# Nanobody variants against a Burkholderiales DUF4258 protein

The target is a DUF4258 domain-containing protein from Burkholderiales.

Target sequence: MPRKPTKNQWETLIRHLSVESGSVFFTRHALARMRERQITRLQVLEVLQRGVIRREPEPDIKTGHTLCRMERAITGRNIGVVLALEDASAGAGIVVTALLIGE

Starting nanobody binder, numbered sequentially along the chain: QLQLVESGGGLVQAGGSLRLSCTASGRTGTMGWFRQGPGKEREFVALIFVSSGFTYYADSVKGRFTISRDNAKNTLYLQMNSLKSEDTAVYYCAANPKHGPYTEADFYWGKGTRVTVSS

This is the structural model for those sequences.
Amino acid sequence: MPRKPTKNQWETLIRHLSVESGSVFFTRHALARMRERQITRLQVLEVLQRGVIRREPEPDIKTGHTLCRMERAITGRNIGVVLALEDASAGAGIVVTALLIGE
Amino acid sequence: QLQLVESGGGLVQAGGSLRLSCTASGRTGTMGWFRQGPGKEREFVALIFVSSGFTYYADSVKGRFTISRDNAKNTLYLQMNSLKSEDTAVYYCAANPKHGPYTEADFYWGKGTRVTVSS
């Protein structure tokens, strides 16, 4: 029976993955959403490194991955970044999308 | 300079299976498969992070294709089951030996192996 990871454990993992090591991949879909919403790669990395989780991470039954949304207010916009992770000890993550929260 | 050699392509009937292989000449951090159908842009198929084993699939192949890797042989595989005519494409192996956040622009590419799915 693995214990359910805490919000802080997910945030710590995501911050670790967001630094240099080849641990994060941006999908073409995520890059398109970023262009559409004028969110830069640097802003995404800032959200992953300094943001918080406000919604409980949810498993995606189809993939078995956990979807985590990190959030941070940057220059008057609340930016969300959704990362797909295998579990709370994952060695890598996929940036699935980026969005403006509350618009 | 990283070199990637694909093999295993061929002609197969719809509903059939094929296994593609890709051998890398050097260190890899992330590896994947992409494909390009006739008259189409190259599209993502599947990705694996070498150290963690984490995999990610395009929706169109999820549940039918399996990416895997033999670390000792530095070889990437794509098991393709329940093949459809829409899977007809040149399949390219892709890899990046470097570290840091990745996009497709950071990959080295093989020459491709052709897969034709007939009805």

Every structure and binding effect described here is a computer prediction, and none has been measured.

## Side chains of the binder's CDR3 and CDR2 loops

Does mutating the binder's threonine 103 to arginine push affinity up or down?

Down, by prediction. Thr103 rests against Leu31 in a target helix, while the arginine variant has no reliably modelled pose. A long, charged side chain probably suits this nonpolar contact less well than a compact one. The starting design remains the baseline.

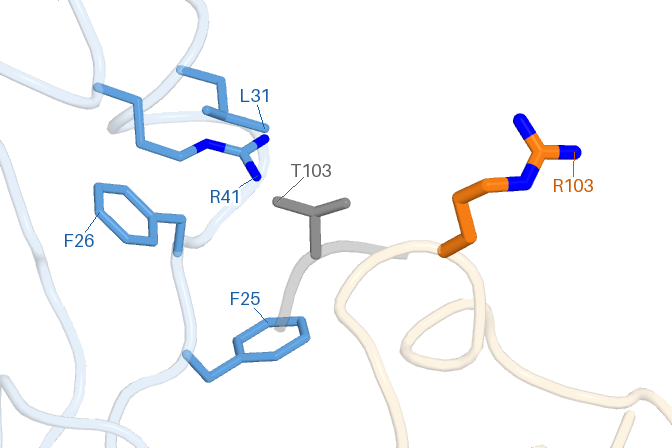
Threonine 103 (gray) to arginine (orange), overlaid on the earlier design's pose, with target Phe25, Phe26, Leu31 and Arg41 in blue. These views use one predicted model apiece and draw its polar contacts as dashes; a bond that most other predictions lack is treated as absent in the text.

How does changing the binder's phenylalanine 107 to aspartate alter the interaction?

The predicted interaction is greatly diminished. Phe107 lies against the target's Phe25, and with aspartate the binder cannot be placed with confidence. The mutation likely costs an aromatic contact while putting a charge against a hydrophobic surface.

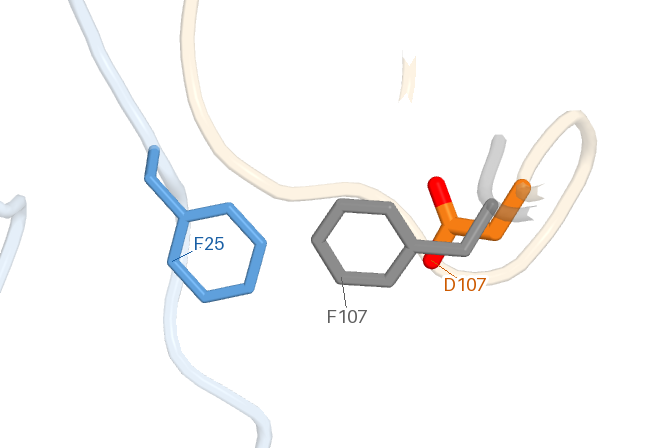
Phenylalanine 107 to aspartate, overlaid on the earlier design's pose, with target Phe25.

Can I change the binder's phenylalanine 54 to serine without worrying about losing binding?

No, binding is expected to drop. Phe54 covers a patch formed by the target's His65, Leu85, Glu86, Ala92 and Ile94. The variant's pose is uncertain, but small, polar serine presumably leaves much of that surface uncovered.

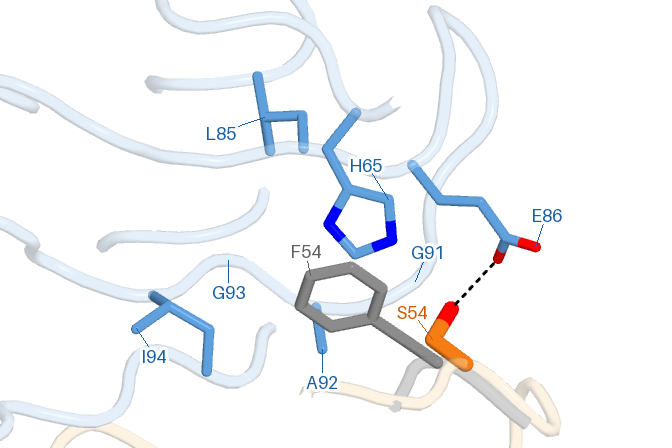
Phenylalanine 54 to serine, with target His65, Leu85, Glu86, Ala92 and Ile94.

Briefly, what does phenylalanine 54 to arginine in the binder do to binding?

It severely impairs predicted binding. Arginine might seem a partner for the target's Glu86, yet no dependable pose emerges. Taken with the serine result, this suggests that the patch prefers a broad hydrophobic ring to a polar side chain, short or long.

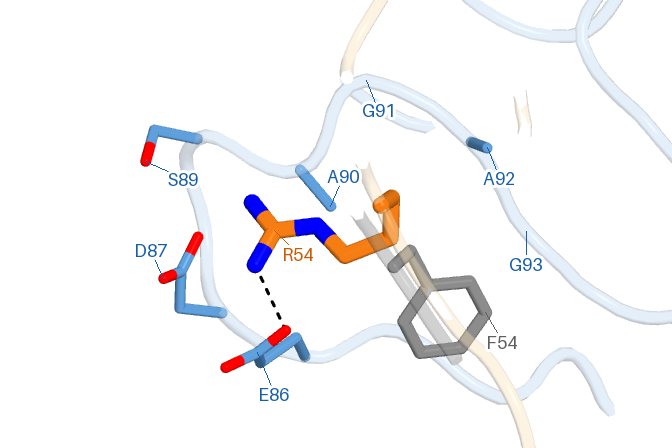
Phenylalanine 54 to arginine, with target Glu86, Asp87, Gly91 and Ala92.

## The target's loops around Ser21 and Gly91

Would you expect histidine 99 to proline in the binder to raise or lower affinity?

It raises predicted affinity, and this variant becomes the baseline. His99 touches the target's Ser21 and hydrogen bonds to its backbone. Proline gives up the bond but stays against Ser21. Elsewhere, binder Tyr56 gains contact with target His65, and binder Thr103 with target Phe26. Because proline restricts the backbone, it may hold CDR3 in a shape that seats the binder better, outweighing the lost bond.

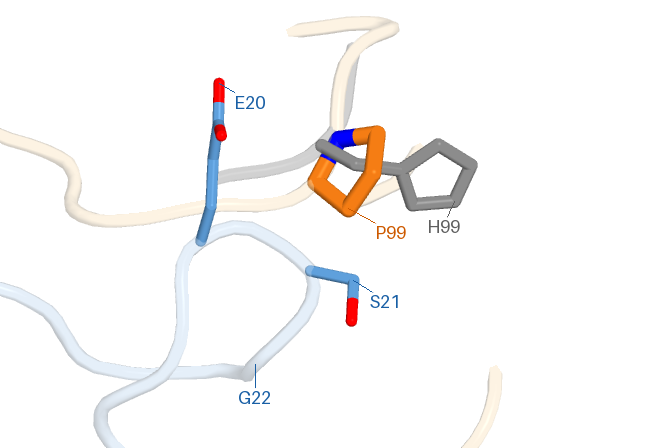
Histidine 99 to proline, with target Glu20, Ser21 and Gly22.

What happens to the interaction on mutating the binder's glycine 29 to histidine?

It stays about the same in the prediction, so the baseline is unchanged. Gly29 has no consistent contact with the target, whereas His29 reaches the target's Ser23. Binder Asp106 gains a salt bridge to target Arg41, and binder Arg42 no longer sits near the like charge of target Arg28. However, binder Pro99 loses contact with target Ser21. These shifts may offset one another, or each may matter little.

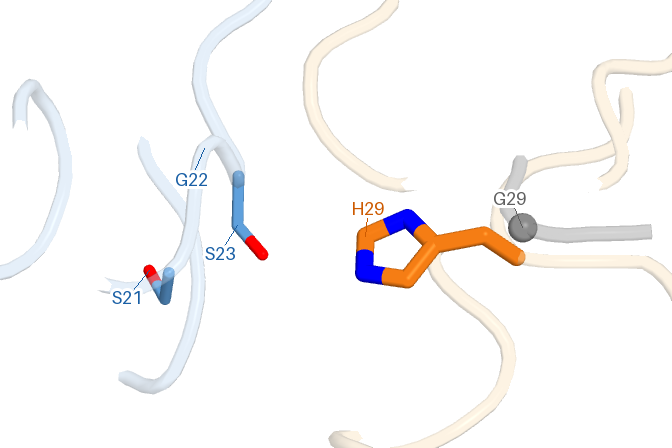
Glycine 29 to histidine, with target Ser21, Gly22 and Ser23.

Could I order the binder with serine 52 to methionine and expect it to keep its binding?

No, predicted binding falls sharply. Ser52 sits against Gly91 in a target loop, and the methionine variant finds no convincing pose. Glycine lets a partner come close to the backbone, so there is probably too little room for methionine's longer side chain.

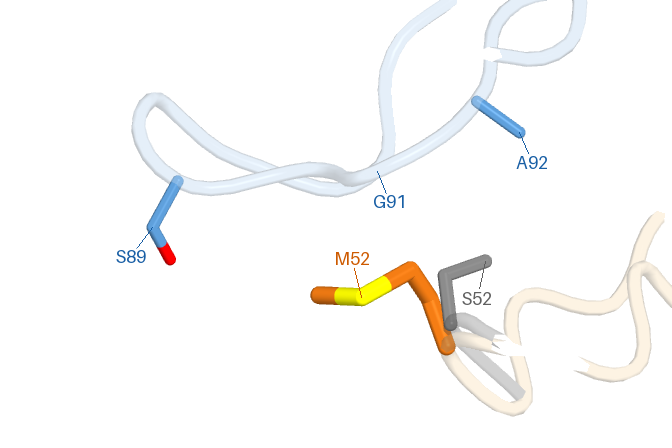
Serine 52 to methionine, with target Ser89, Gly91 and Ala92.

In short, how does phenylalanine 49 to tyrosine in the binder affect binding?

It greatly impairs computed binding. In the baseline, Phe49 nestles among the target's Ser23, Ala92 and Ile94, but with tyrosine the binder's placement becomes uncertain. The only addition is a hydroxyl, which may crowd a snug site or be buried without a hydrogen-bond partner.

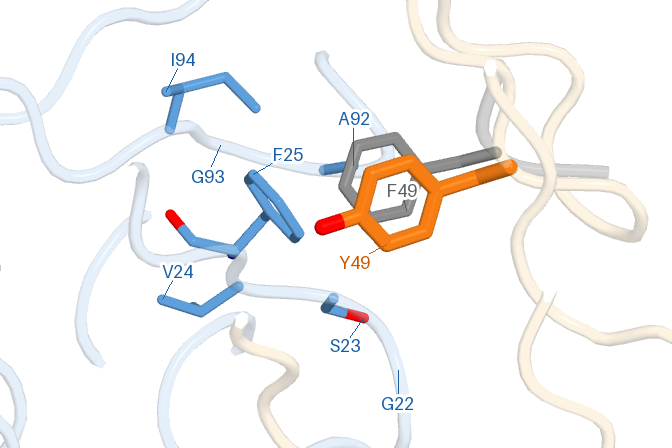
Phenylalanine 49 to tyrosine, with target Ser23, Val24, Ala92 and Ile94.

Which way does affinity move on changing the binder's phenylalanine 49 to leucine?

Far down, according to the prediction. No trustworthy pose replaces the ring's contacts with target Ser23, Ala92 and Ile94. Leucine is hydrophobic too, but smaller and branched, so the site appears to select for shape as well as nonpolar character.

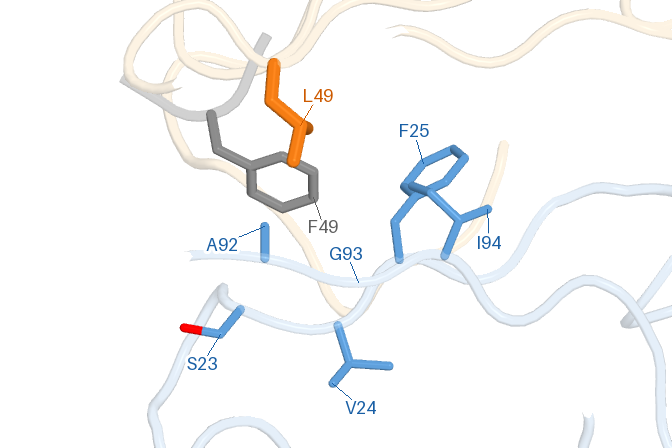
Phenylalanine 49 to leucine, with target Ser23, Val24, Ala92 and Ile94.

## The binder's CDR1 and position 49

How does mutating the binder's threonine 30 to leucine change the interaction?

The modelled interaction is enhanced, and Leu30 joins Pro99 in the baseline. Thr30 makes no lasting contact, while leucine reaches the target's Phe25, a ring that binder Leu47, Tyr102 and Phe107 also touch. Fuller hydrophobic cover of that ring is a plausible reason for the gain. It may also help that binder Arg42 no longer approaches the positive charge of target Arg28, although binder Pro99 loses its contact with target Ser21.

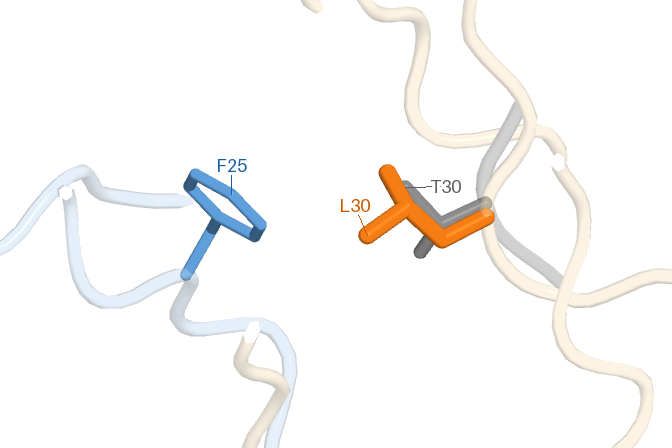
Threonine 30 to leucine, with target Phe25.

On this baseline, can I mutate the binder's glycine 29 to histidine without losing binding?

Yes, binding is predicted to improve, and His29 is carried forward. Neither glycine nor histidine makes a consistent target contact here, so the contacts do not explain the gain. The same mutation is roughly neutral when the binder has Thr30, which suggests that its value depends on its neighbour, perhaps through the shape of CDR1.

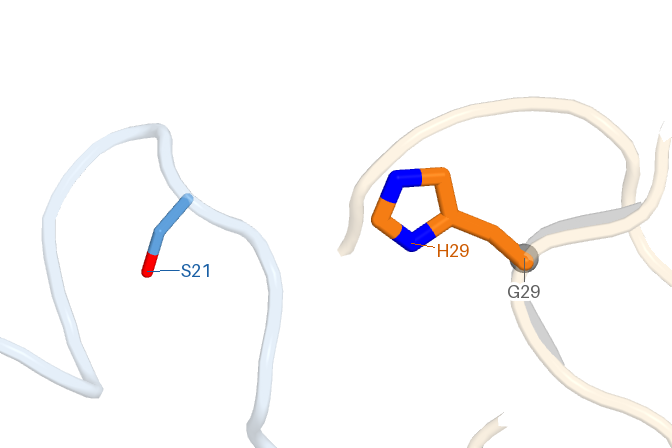
Glycine 29 to histidine, with target Ser21.

Briefly, what about the binder's phenylalanine 49 to isoleucine?

It badly impairs predicted binding. Phe49 now contacts the target's Ser23, Val24, Ala92 and Ile94, of which isoleucine keeps only Ala92. Binder Ser52 also comes away from target Gly91, and binder Arg42 is again near the like charge of target Arg28. As with leucine, a branched side chain seems unable to fill the space of a flat ring, and the poor fit may unsettle other contacts.

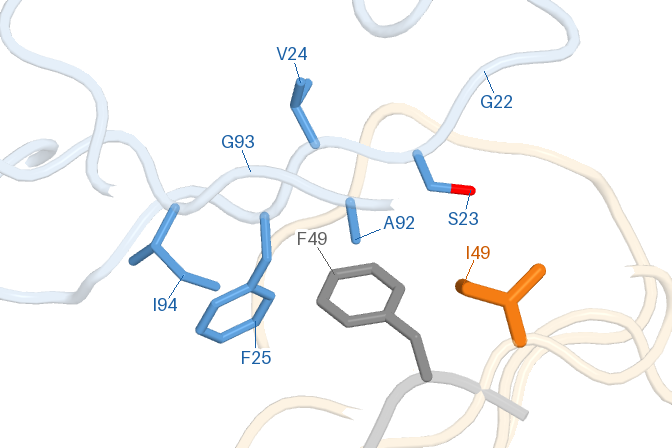
Phenylalanine 49 to isoleucine, with target Ser23, Val24, Ala92 and Ile94.

## Around the target's strands at Phe25 and Ile94

Do you think tyrosine 102 to phenylalanine in the binder sends affinity up or down?

Down, as computed. Both residues lie against the target's Phe25 and form backbone-to-backbone hydrogen bonds with its Val24 and Phe26. The visible loss is elsewhere, between binder Phe49 and target Val24. The hydroxyl may help position CDR3, but the contacts at position 102 offer no explanation.

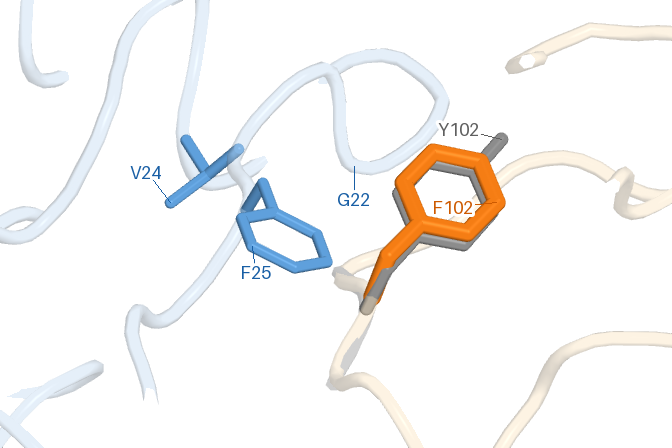
Tyrosine 102 to phenylalanine, with target Gly22, Val24 and Phe25.

How is the interaction altered by glycine 100 to isoleucine in the binder?

It is strongly diminished in the prediction. Gly100 forms a backbone hydrogen bond with the backbone of target Gly22, whereas isoleucine only grazes the target's Gly22 and Val24. Binder Pro101 also loses contact with target Leu45. Glycine permits close approaches and backbone angles that a bulky, beta-branched residue resists, and this turn probably needs that freedom.

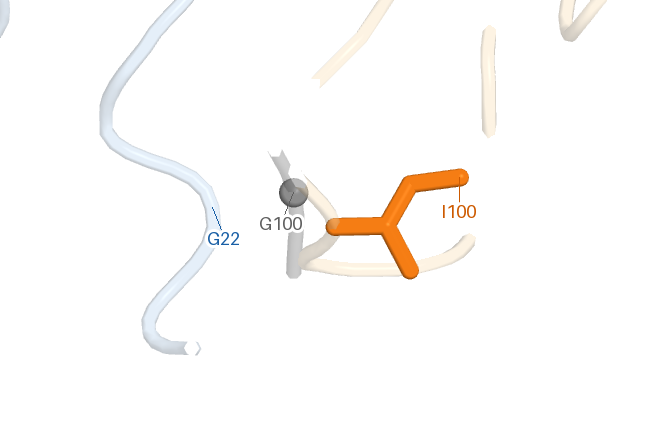
Glycine 100 to isoleucine, with target Gly22.

Is it safe for binding to change the binder's leucine 47 to phenylalanine?

No, binding is expected to drop steeply. Leu47 touches both Phe25 and Ile94 of the target, while phenylalanine keeps only Phe25. Binder Pro101 gains contact with target Phe26, but binder Phe49 loses target Val24. The larger, stiffer ring may disturb a hydrophobic cluster that leucine already fills well.

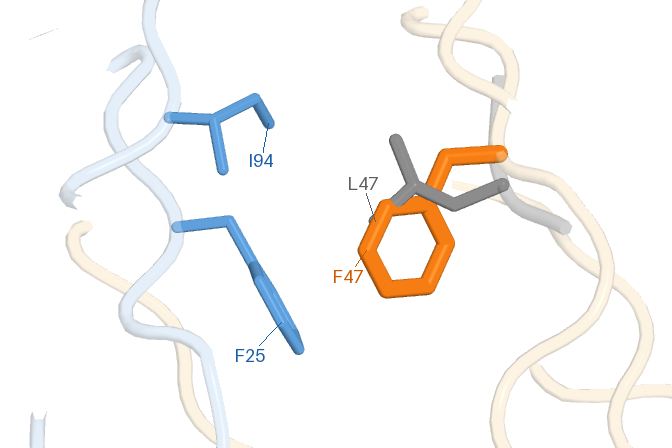
Leucine 47 to phenylalanine, with target Phe25 and Ile94.

What does the binder's phenylalanine 107 to proline mean for binding?

It heavily impairs modelled binding. The ring that meets target Phe25 is gone, and the complex has no reliable arrangement. Proline may also distort the backbone, but since aspartate fares poorly here too, loss of the aromatic contact is the simplest shared explanation.

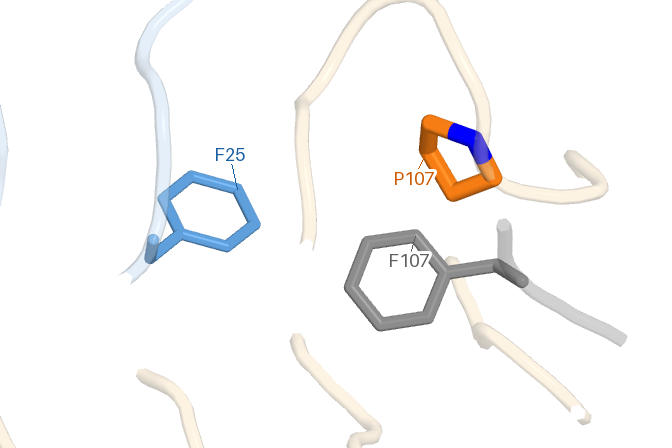
Phenylalanine 107 to proline, with target Phe25.

With His29, Leu30 and Pro99 in the binder, does phenylalanine 54 to arginine move affinity up or down?

Far down again, by prediction. Phe54 here spans the target's His65, Glu86, Ala92, Gly93 and Ile94, and the arginine variant cannot be positioned with any certainty. The gains elsewhere apparently do not make up for exchanging this ring for a charge.

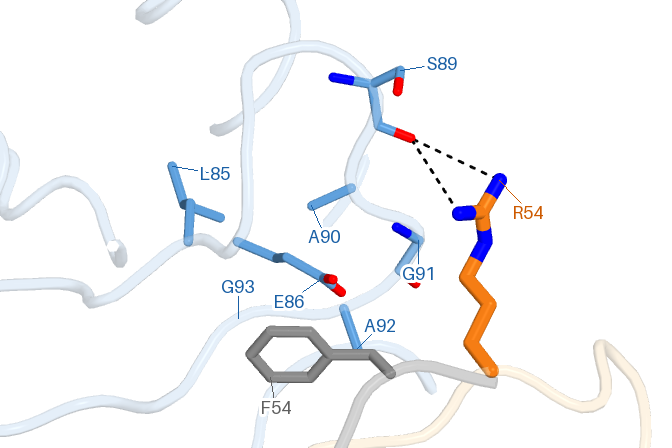
Phenylalanine 54 to arginine, with target Leu85, Glu86, Ala92 and Gly93.

## The whole interface

Which variant ranks highest?

It is the one combining glycine 29 to histidine, threonine 30 to leucine and histidine 99 to proline. Its predicted binding is far better than that of the starting design, and its interface is modelled with confidence.

Its sequence: QLQLVESGGGLVQAGGSLRLSCTASGRTHLMGWFRQGPGKEREFVALIFVSSGFTYYADSVKGRFTISRDNAKNTLYLQMNSLKSEDTAVYYCAANPKPGPYTEADFYWGKGTRVTVSS

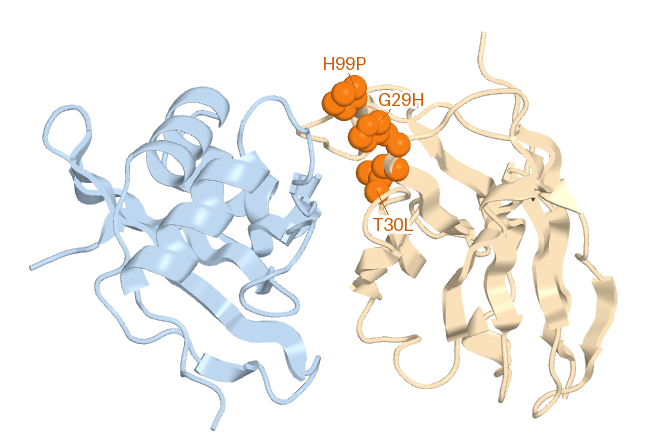
The final complex, with the target in pale blue, the binder in pale orange and the side chains that differ from the start as orange spheres.

What does this target want from a binder?

The predictions favor closely fitted hydrophobic cover of the target's Phe25 and of the patch around its Ala92 and Ile94. Binder Leu30, Leu47, Tyr102 and Phe107 surround the former, while Phe49 and Phe54 cover the latter. The preferred binder residues are phenylalanine at 49, 54 and 107, leucine at 30 and 47, and tyrosine at 102.

They also favor a CDR3 that pairs its backbone with the target's, through binder Gly100 and Tyr102, with proline at 99. Compact side chains suit binder positions 52 and 103, and His29 helps alongside Leu30 for reasons that remain unclear. Binder Glu41 and Glu104 form salt bridges with target Arg28, so acidic residues look appropriate there, although no variant tests them.

In the binder, the predictions argue against giving up the rings at 54 and 107, adding bulk at 47, 52 or 100, and placing arginine at 103. Even conservative mutations call for care, since adding a hydroxyl at 49, making that residue aliphatic or removing the hydroxyl at 102 each lowers predicted binding.